# Nanobody swaps against the ribosomal protease Prp

The starting design was a 119-residue nanobody (VHH) that the model could not place on its target with any confidence. That target was the ribosomal processing cysteine protease Prp from Eubacteriales. All structures and binding outcomes here were computed, and none was measured.

Target sequence: MTKVVFRRDAEGMVSSVDILGHAGYADEGEDIVCAAITSAVQLAHIMLNDMMGLVFDTVVEQEGAHIAMDFSDDVREAAQNVLEALQMHYREMQENYPEFIQVTEV

Starting nanobody: QVQLVESGGGLVQPGGSLRLSCAASGFTLSNAYNYWVRQAPGKGPEWLSHMSKDGSTAKYTDSVKGRFTISRDNAKNTLYLQMNSLKPDDTAVYYCVALDIGEGWKQYWGQGTQVTVSS

Co-folded model of the target and the binder:
């Protein structure tokens, strides 16, 4: 089970994304969903970091078991289109694979 | 084994300059995103600057834009941060960070170098 947590600020903008999963173990079908989750955040990072040139916090712990992105006030508004698309994509994945991905908002 | 080693920190007066170096071994800096991150006592880390893999773009947070310059020497496999017009608020431990997102999201941190700006 991979958990994806979106945090929003008081104005409703996405301020952080945390992806928490189990590295090195998968049940049947979990490997495919874990790879899809990781591929989506990789694309989002390329869009935010390389194409848009935003400077934001990225932390990776436990060999990819936890990926965290944090967007300070100066870049947060510019990041919203990509972050909202990522959330929409993960919510669609949760609808199709509820046993493998859980999307929450806090 | 991957190693990032920062150097060039020290004590400097306000308005002064320092140049930080980060020597990488065990991997090639141009295969990853390269960052400078600082952490002041009692504060969270602040991601200051990054450089693209091919070195063609460099970006900065507003707090350091115009004062700090990131650069890389691929022949020496070394990342640099030129810091000018230093302020007391720049006092922190400065870290070199490499992020490789192509092969399972691997992040490497150096041990840090202390920069102290005081009169």
């Amino acid at each position: 089970m991979t958990k994806v947590v979106f945090r929003r600020d008081a104005e409703g903008m996405v301020s952080s994304v945390d992806i928490l999963g189990h590295a090195g173990y998968a049940d049947e079908g979990e490997d495919i969903v874990c790879a899809a989750i990781t591929s989506a955040v990789q694309l989002a990072h390329i869009m935010l970091n390389d194409m848009m040139g935003l400077v934001f916090d990225t932390v990776v712990e436990q060999e990819g078991a936890h990926i965290a992105m944090d967007f300070s006030d100066d870049v947060r508004e510019a990041a919203q289109n990509v972050l909202e698309a990522l959330q929409m994509h993960y919510r669609e994945m949760q609808e199709n694979y509820p046993e493998f991905i859980q999307v929450t908002e806090v | 084994q991957v190693q990032l080693v920062e150097s060039g920190g020290g004590l400097v007066q306000p308005g002064g300059s320092l140049r930080l170096s980060c020597a990488a071994s065990g991997f090639t800096l141009s295969n990853a995103y390269n960052y400078w991150v600082r952490q002041a006592p009692g504060k969270g880390p602040e991601w200051l600057s990054h450089m693209s893999k091919d070195g063609s773009t460099a970006k900065y947070t507003d707090s350091v834009k115009g004062r700090f310059t990131i650069s890389r020497d691929n022949a020496k496999n070394t990342l640099y941060l030129q810091m000018n017009s230093l302020k007391p608020d720049d006092t922190a431990v400065y870290y070199c960070v490499a992020l490789d997102i192509g092969e399972g999201w691997k992040q490497y941190w150096g041990q840090g170098t202390q920069v102290t700006v005081s009169s």

Each step made one or two swaps in the parent, meaning the best design up to that point, and was compared with it. Residues are numbered sequentially along each chain, not by an antibody numbering scheme.

## 1. D100E

Against the starting design, D100E was predicted to bind far more strongly. The swap lengthened an acidic CDR3 side chain by one methylene, and the nanobody now took up a defined pose. Glu100 itself made no lasting contact with the target, so contacts did not explain the gain, and an indirect effect on the loop was only a possibility. This variant became the parent.

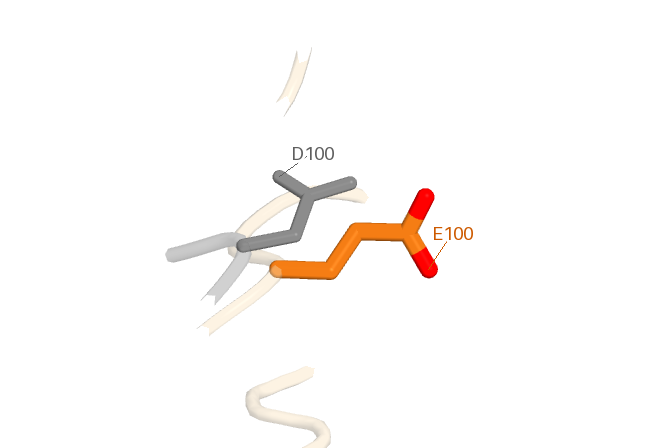
D100E, with no target residue near enough to draw; close-ups show the old side chain in gray, the new one in orange and target residues in blue. The close-ups each come from a single predicted structure, whose polar contacts are dashed; the discussion ignores those that don't recur across predictions.

## 2. Y33W and W105L

The variant with Y33W and W105L was a much weaker predicted binder than the parent. In CDR1, Tyr33 had packed against target His45 and Asp50 and hydrogen-bonded to the latter. In CDR3, Trp105 had lain across target Val41, Gln42, His45, Val60 and Ile67, with a main-chain hydrogen bond to target Gly64. The variant had no reliable pose. Leucine plausibly covered too little of that largely nonpolar patch, but the two swaps could not be separated. Both were dropped.

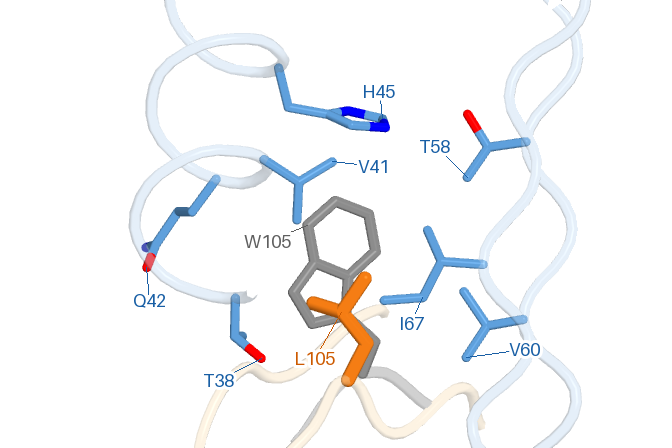
W105L beside target Val41, Gln42, His45, Val60 and Ile67.

## 3. I101R

The predicted effect of I101R on binding was about neutral. Ile101 in CDR3 had packed only on target Gln42. Arginine also reached target His45 and Ile46, hydrogen-bonded to His45 and formed a salt bridge with target Asp50.

Losses elsewhere may have cancelled these gains. The nanobody's Tyr33 and Leu99 came off target His45, Trp105 lost its main-chain bond, and framework Asp62 drew near the like-charged target Asp74. The parent was kept.

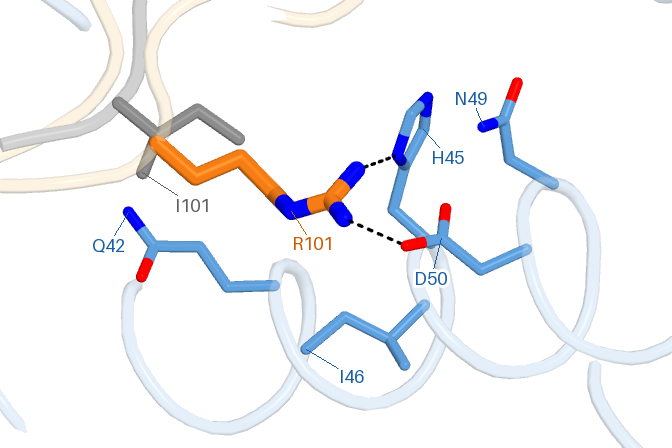
I101R with target Gln42, His45, Ile46 and Asp50.

## 4. W105L and Q107T

With W105L and Q107T in place, predicted binding fell sharply. Gln107 in CDR3 had hydrogen-bonded to the backbone of target Thr58 and Val60 and packed on Val59 and Val60, all in one strand. Threonine was probably too short to do the same, and leucine again removed the broad Trp105 ring. No dependable pose remained, and neither swap was kept. W105L was shared with step 2, which cast suspicion on it without isolating it.

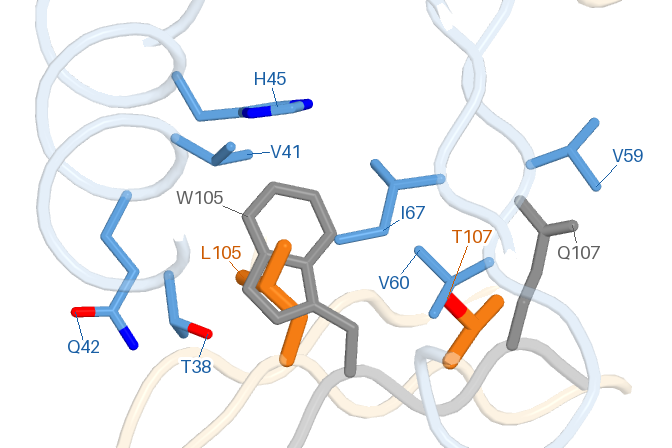
W105L and Q107T near target Val41, His45, Val59, Val60 and Ile67.

## 5. N31D and Y33S

Compared with the parent, N31D with Y33S was weaker in the prediction. CDR1 position 31 had no persistent target contact as either residue. Ser33 only grazed target Asn49 and Asp50, giving up the tyrosine's packing and hydrogen bond.

The nanobody's Ile101 gained a backbone hydrogen bond to target Gln42 and packing on Ile46, but Trp105 lost its main-chain bond and Asp62 approached target Asp74. The loss may have reflected Tyr33 contacts that went without adequate replacement, though N31D could have contributed. The pair was discarded.

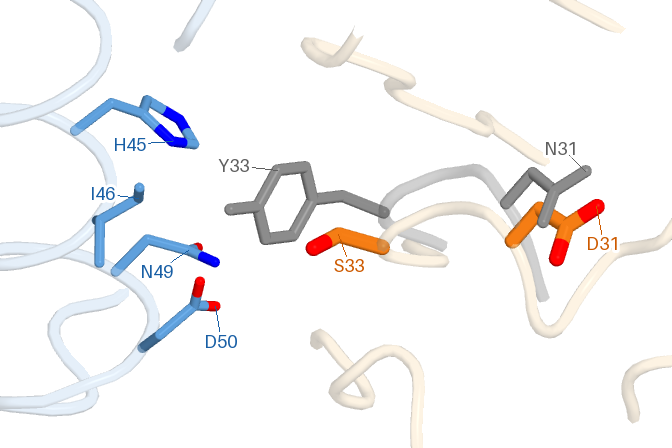
Y33S and N31D with target His45, Ile46, Asn49 and Asp50.

## 6. G102S

As a variant of the parent, G102S was a weaker predicted binder. Gly102 in CDR3 had made no regular contact, and serine merely brushed target Gln42. Elsewhere, His50 in CDR2 traded its hydrogen bond to the backbone of target Leu54 for one to the backbone of Asn49. The nanobody's Thr61 and Leu99 gained packing on target Val55 and Thr58, respectively. These small shifts offered no clear reason for the decline, and the swap was left behind.

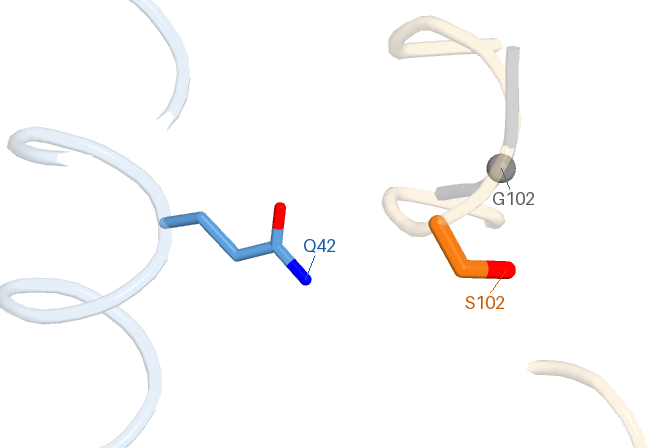
G102S next to target Gln42.

## 7. L99W

The computed effect of L99W on binding was strongly unfavorable. Leu99 in CDR3 had packed against target His45, and with tryptophan there the model could no longer settle on a pose. The rigid double ring was probably a poor fit for the space that leucine occupied. The parent stayed as it was.

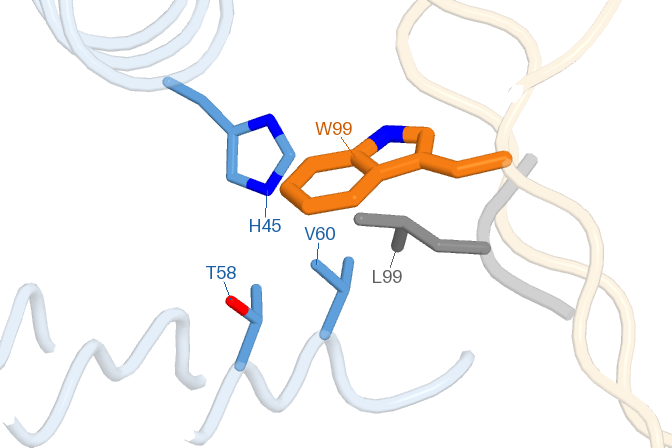
L99W near target His45, Thr58 and Val60.

## 8. W105Y and Q107F

With W105Y and Q107F, predicted binding dropped steeply, and the pose became uncertain. Tyrosine kept position 105 aromatic but offered less surface to the patch around target Val41, Val60 and Ile67. Phenylalanine at 107 had no side-chain group able to replace the glutamine's hydrogen bonds to the target strand. Either change could have been responsible, and neither was carried forward.

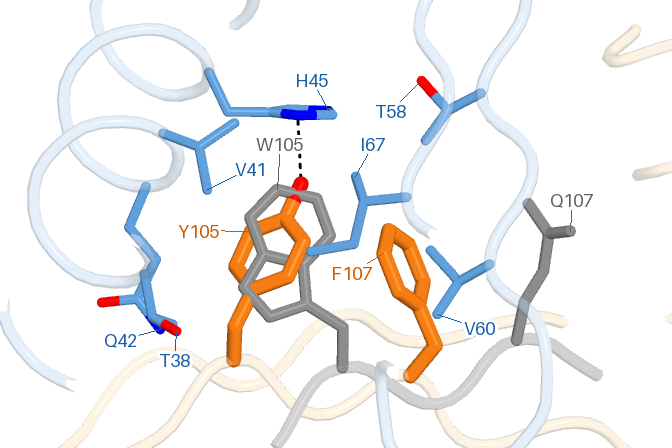
W105Y and Q107F beside target Val41, His45, Thr58, Val60 and Ile67.

## 9. Y33T and I101R

Set against the parent, Y33T with I101R was far stronger in the prediction. As in step 3, Arg101 packed on target Gln42, His45 and Ile46, hydrogen-bonded to His45 and paired with Asp50. Thr33 only skimmed target Asn49 and Asp50. The nanobody's Gly102 gained a backbone hydrogen bond to target Gln42, while Trp105 lost its main-chain bond and Asp62 moved near target Asp74.

Since I101R alone had been neutral, Y33T made the difference once arginine was present. Tyrosine and arginine had probably competed for target His45 and Asp50, and the smaller threonine left arginine room. This variant became the parent.

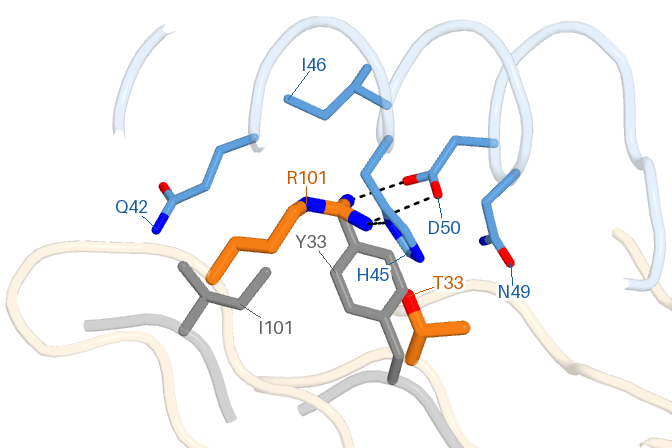
I101R and Y33T with target Gln42, His45, Ile46, Asn49 and Asp50.

## 10. W105T

The W105T variant was predicted to be a much weaker binder than the parent, and it had no trustworthy pose. A small, polar threonine could hardly span target Val41, Gln42, His45, Val60 and Ile67 as the indole had. This swap tested position 105 alone and supported the inference that the large ring anchored the interface. Trp105 was retained.

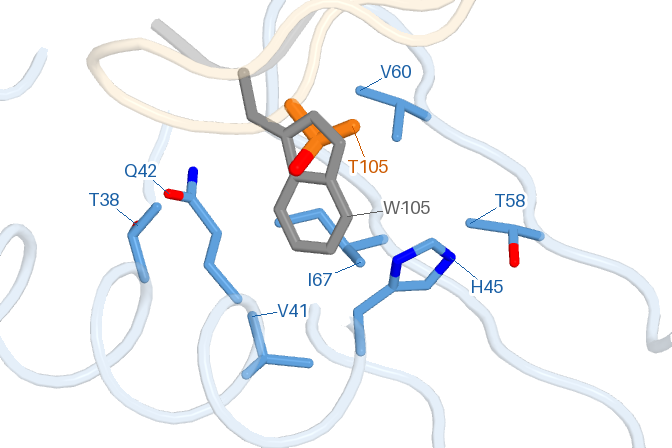
W105T laid onto the parent's pose, near target Val41, Gln42, His45, Val60 and Ile67.

## 11. L99F

For L99F, the modelled effect on binding was heavily unfavorable. Phenylalanine kept the leucine's contact with target His45 and added Thr58 and Val60, but the nanobody's Arg101 lost its packing on target Gln42. The ring may have nudged CDR3 out of its preferred fit, so touching more of the target brought no benefit. The swap was not kept.

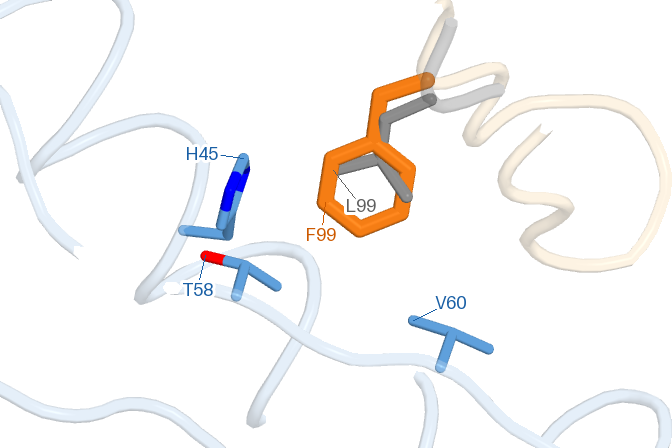
L99F against target His45, Thr58 and Val60.

## 12. R101K

With R101K in place, computed binding fell a long way, and the pose was no longer well defined. Lysine preserved the positive charge but lacked arginine's flat, branched guanidinium group. That group was probably what allowed one side chain to hydrogen-bond to target His45 while pairing with Asp50. Charge alone seemed insufficient, and Arg101 stayed.

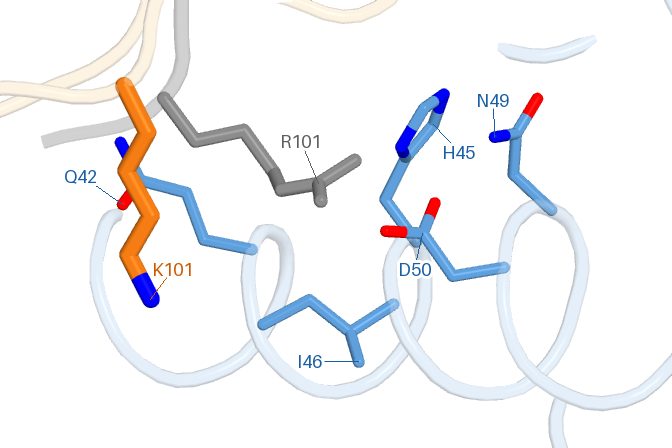
R101K laid onto the parent's pose, with target Gln42, His45, Ile46 and Asp50.

## 13. K59E and L99F

Relative to the parent, K59E with L99F was weaker in the prediction. CDR2 position 59 packed on target Gly53 with either charge, and Phe99 again touched target His45, Thr58 and Val60. The nanobody's His50 lost a hydrogen bond to target Asn49, and Gln107 lost its packing on target Val59 and Val60.

The ring again seemed to disturb other contacts. The decline was milder than with L99F alone, so K59E may have softened it, though its contact did not show how. Both swaps were dropped.

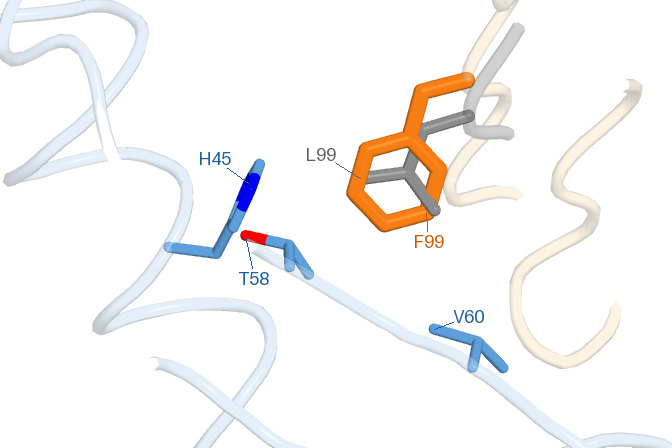
L99F, one of this step's swaps, with target His45, Thr58 and Val60.

## 14. R101G

The R101G variant was a far weaker predicted binder than the parent and could not be placed confidently. Glycine removed the side chain that had packed along the target helix at Gln42, His45 and Ile46 and bridged to Asp50. It may also have loosened CDR3. The parent was unchanged.

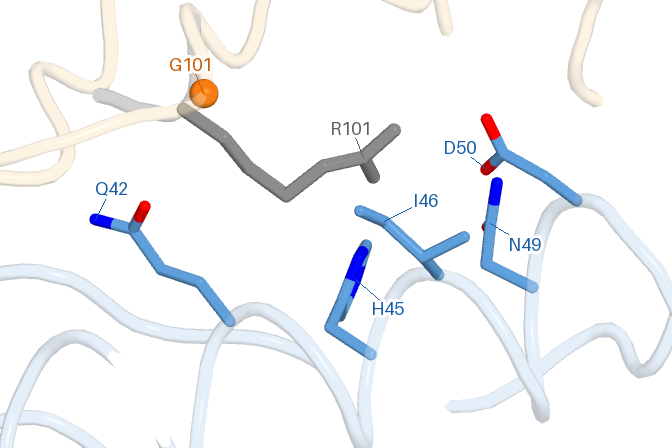
R101G laid onto the parent's pose, near target Gln42, His45, Ile46 and Asp50.

## 15. T33D and L99M

The predicted effect of T33D with L99M was strongly unfavorable. Where Thr33 had lightly touched the target, Asp33 put a negative charge beside target Asp50. Met99 packed on target Thr58 instead of His45. The nanobody's His50 also lost its packing on target Gly53 and Val55 and its hydrogen bond to the Leu54 backbone. Charge repulsion was a plausible cause, but methionine could have shared the blame. Neither swap was kept.

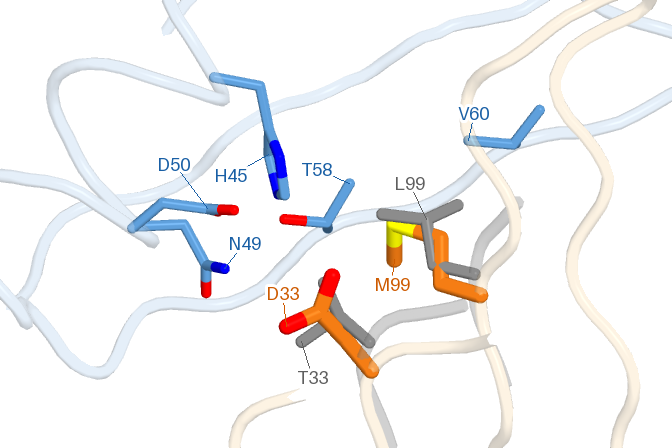
L99M and T33D with target His45, Asn49, Asp50, Thr58 and Val60.

## 16. T33A and Y35R

With T33A and Y35R, modelled binding fell steeply, and no convincing pose was found. Alanine replaced a threonine that had only slight target contact. Arginine replaced Tyr35 in CDR1, which had hydrogen-bonded to target Asn49. Exchanging that ring for a flexible, charged chain looked the more disruptive change, although it was not tested alone. The pair was discarded.

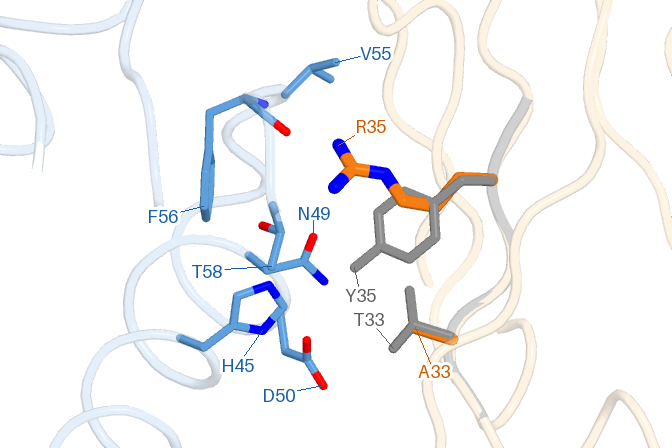
Y35R and T33A laid onto the parent's pose, near target His45, Asn49, Asp50, Val55 and Thr58.

## 17. R101Y and G102A

Next to the parent, R101Y with G102A was predicted to be weaker. Tyr101 preserved the packing on target Gln42, His45 and Ile46 and the hydrogen bond to His45, and its backbone bonded to Gln42. Being uncharged, it could not form the salt bridge with target Asp50. Ala102 lost the glycine's backbone bond to target Gln42. The missing salt bridge was a likely cost, but the swaps were not separated, and the parent was kept.

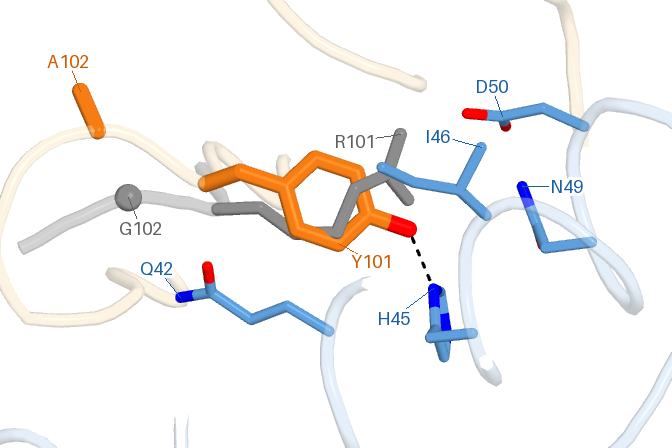
R101Y and G102A with target Gln42, His45, Ile46 and Asp50.

## 18. T57S and G102A

The variant with T57S and G102A was a stronger predicted binder than the parent. CDR2 position 57 had no sustained target contact before or after. Ala102 only brushed target Gln42, without the glycine's hydrogen bond, and the nanobody's Leu99 came off target His45. The contacts did not account for the gain, and neither swap could be credited alone. Both were carried forward.

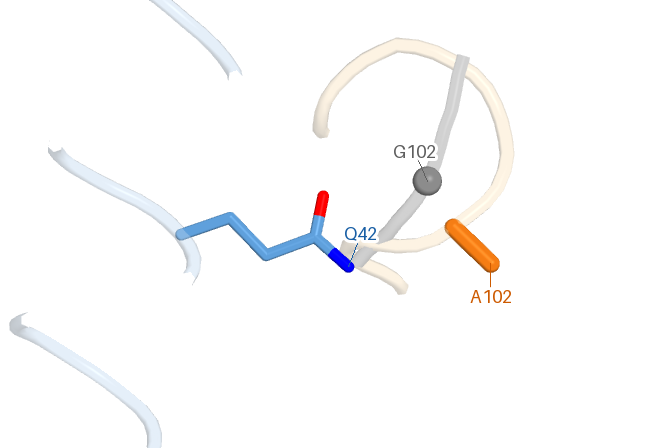
G102A beside target Gln42.

## The resulting design

The step 18 variant was the best overall, carrying Y33T, T57S, D100E, I101R and G102A. It had a confidently modelled interface and was predicted to bind far more strongly than the starting design.

Final nanobody: QVQLVESGGGLVQPGGSLRLSCAASGFTLSNATNYWVRQAPGKGPEWLSHMSKDGSSAKYTDSVKGRFTISRDNAKNTLYLQMNSLKPDDTAVYYCVALERAEGWKQYWGQGTQVTVSS

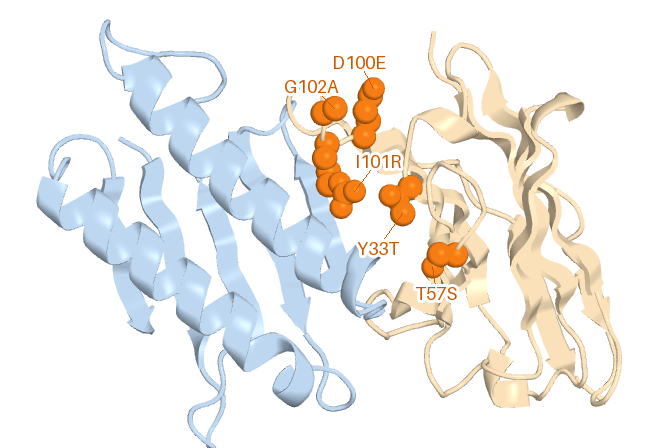
The whole final complex, with the target in pale blue, the nanobody in pale orange and side chains that differ from the start as orange spheres.

## What the predictions favored for Prp

CDR3 supplied the clearest anchors. The predictions favored tryptophan at 105, spread over target Val41, Gln42, His45, Val60 and Ile67, and arginine at 101, lying along the helix and pairing with target Asp50. Arginine paid off with a small, neutral threonine at nanobody position 33. Leucine suited position 99, where it finally packed on target Thr58. Glutamine at 107 bonded to the backbone of that same strand, though it was never swapped alone. Glutamate was preferred to aspartate at 100 despite making no lasting contact.

Outside CDR3, the nanobody's Tyr35 and His50 hydrogen-bonded to target Asn49, and His50 and Lys59 met the target loop at Gly53. Framework Trp47 packed on target Phe56, Asp57 and Thr58, while framework Thr61 packed on target Val55 and bonded to Asp74. These roles were inferred mainly from the pose, and the like-charge pairing of nanobody Asp62 with target Asp74 went untested.

The predictions argued against shrinking Trp105, putting an aromatic ring at 99, replacing Arg101 even with lysine, or placing serine at 102. Less certainly, they disfavored an acidic residue beside target Asp50 and the loss of the nanobody's Tyr35 or Gln107.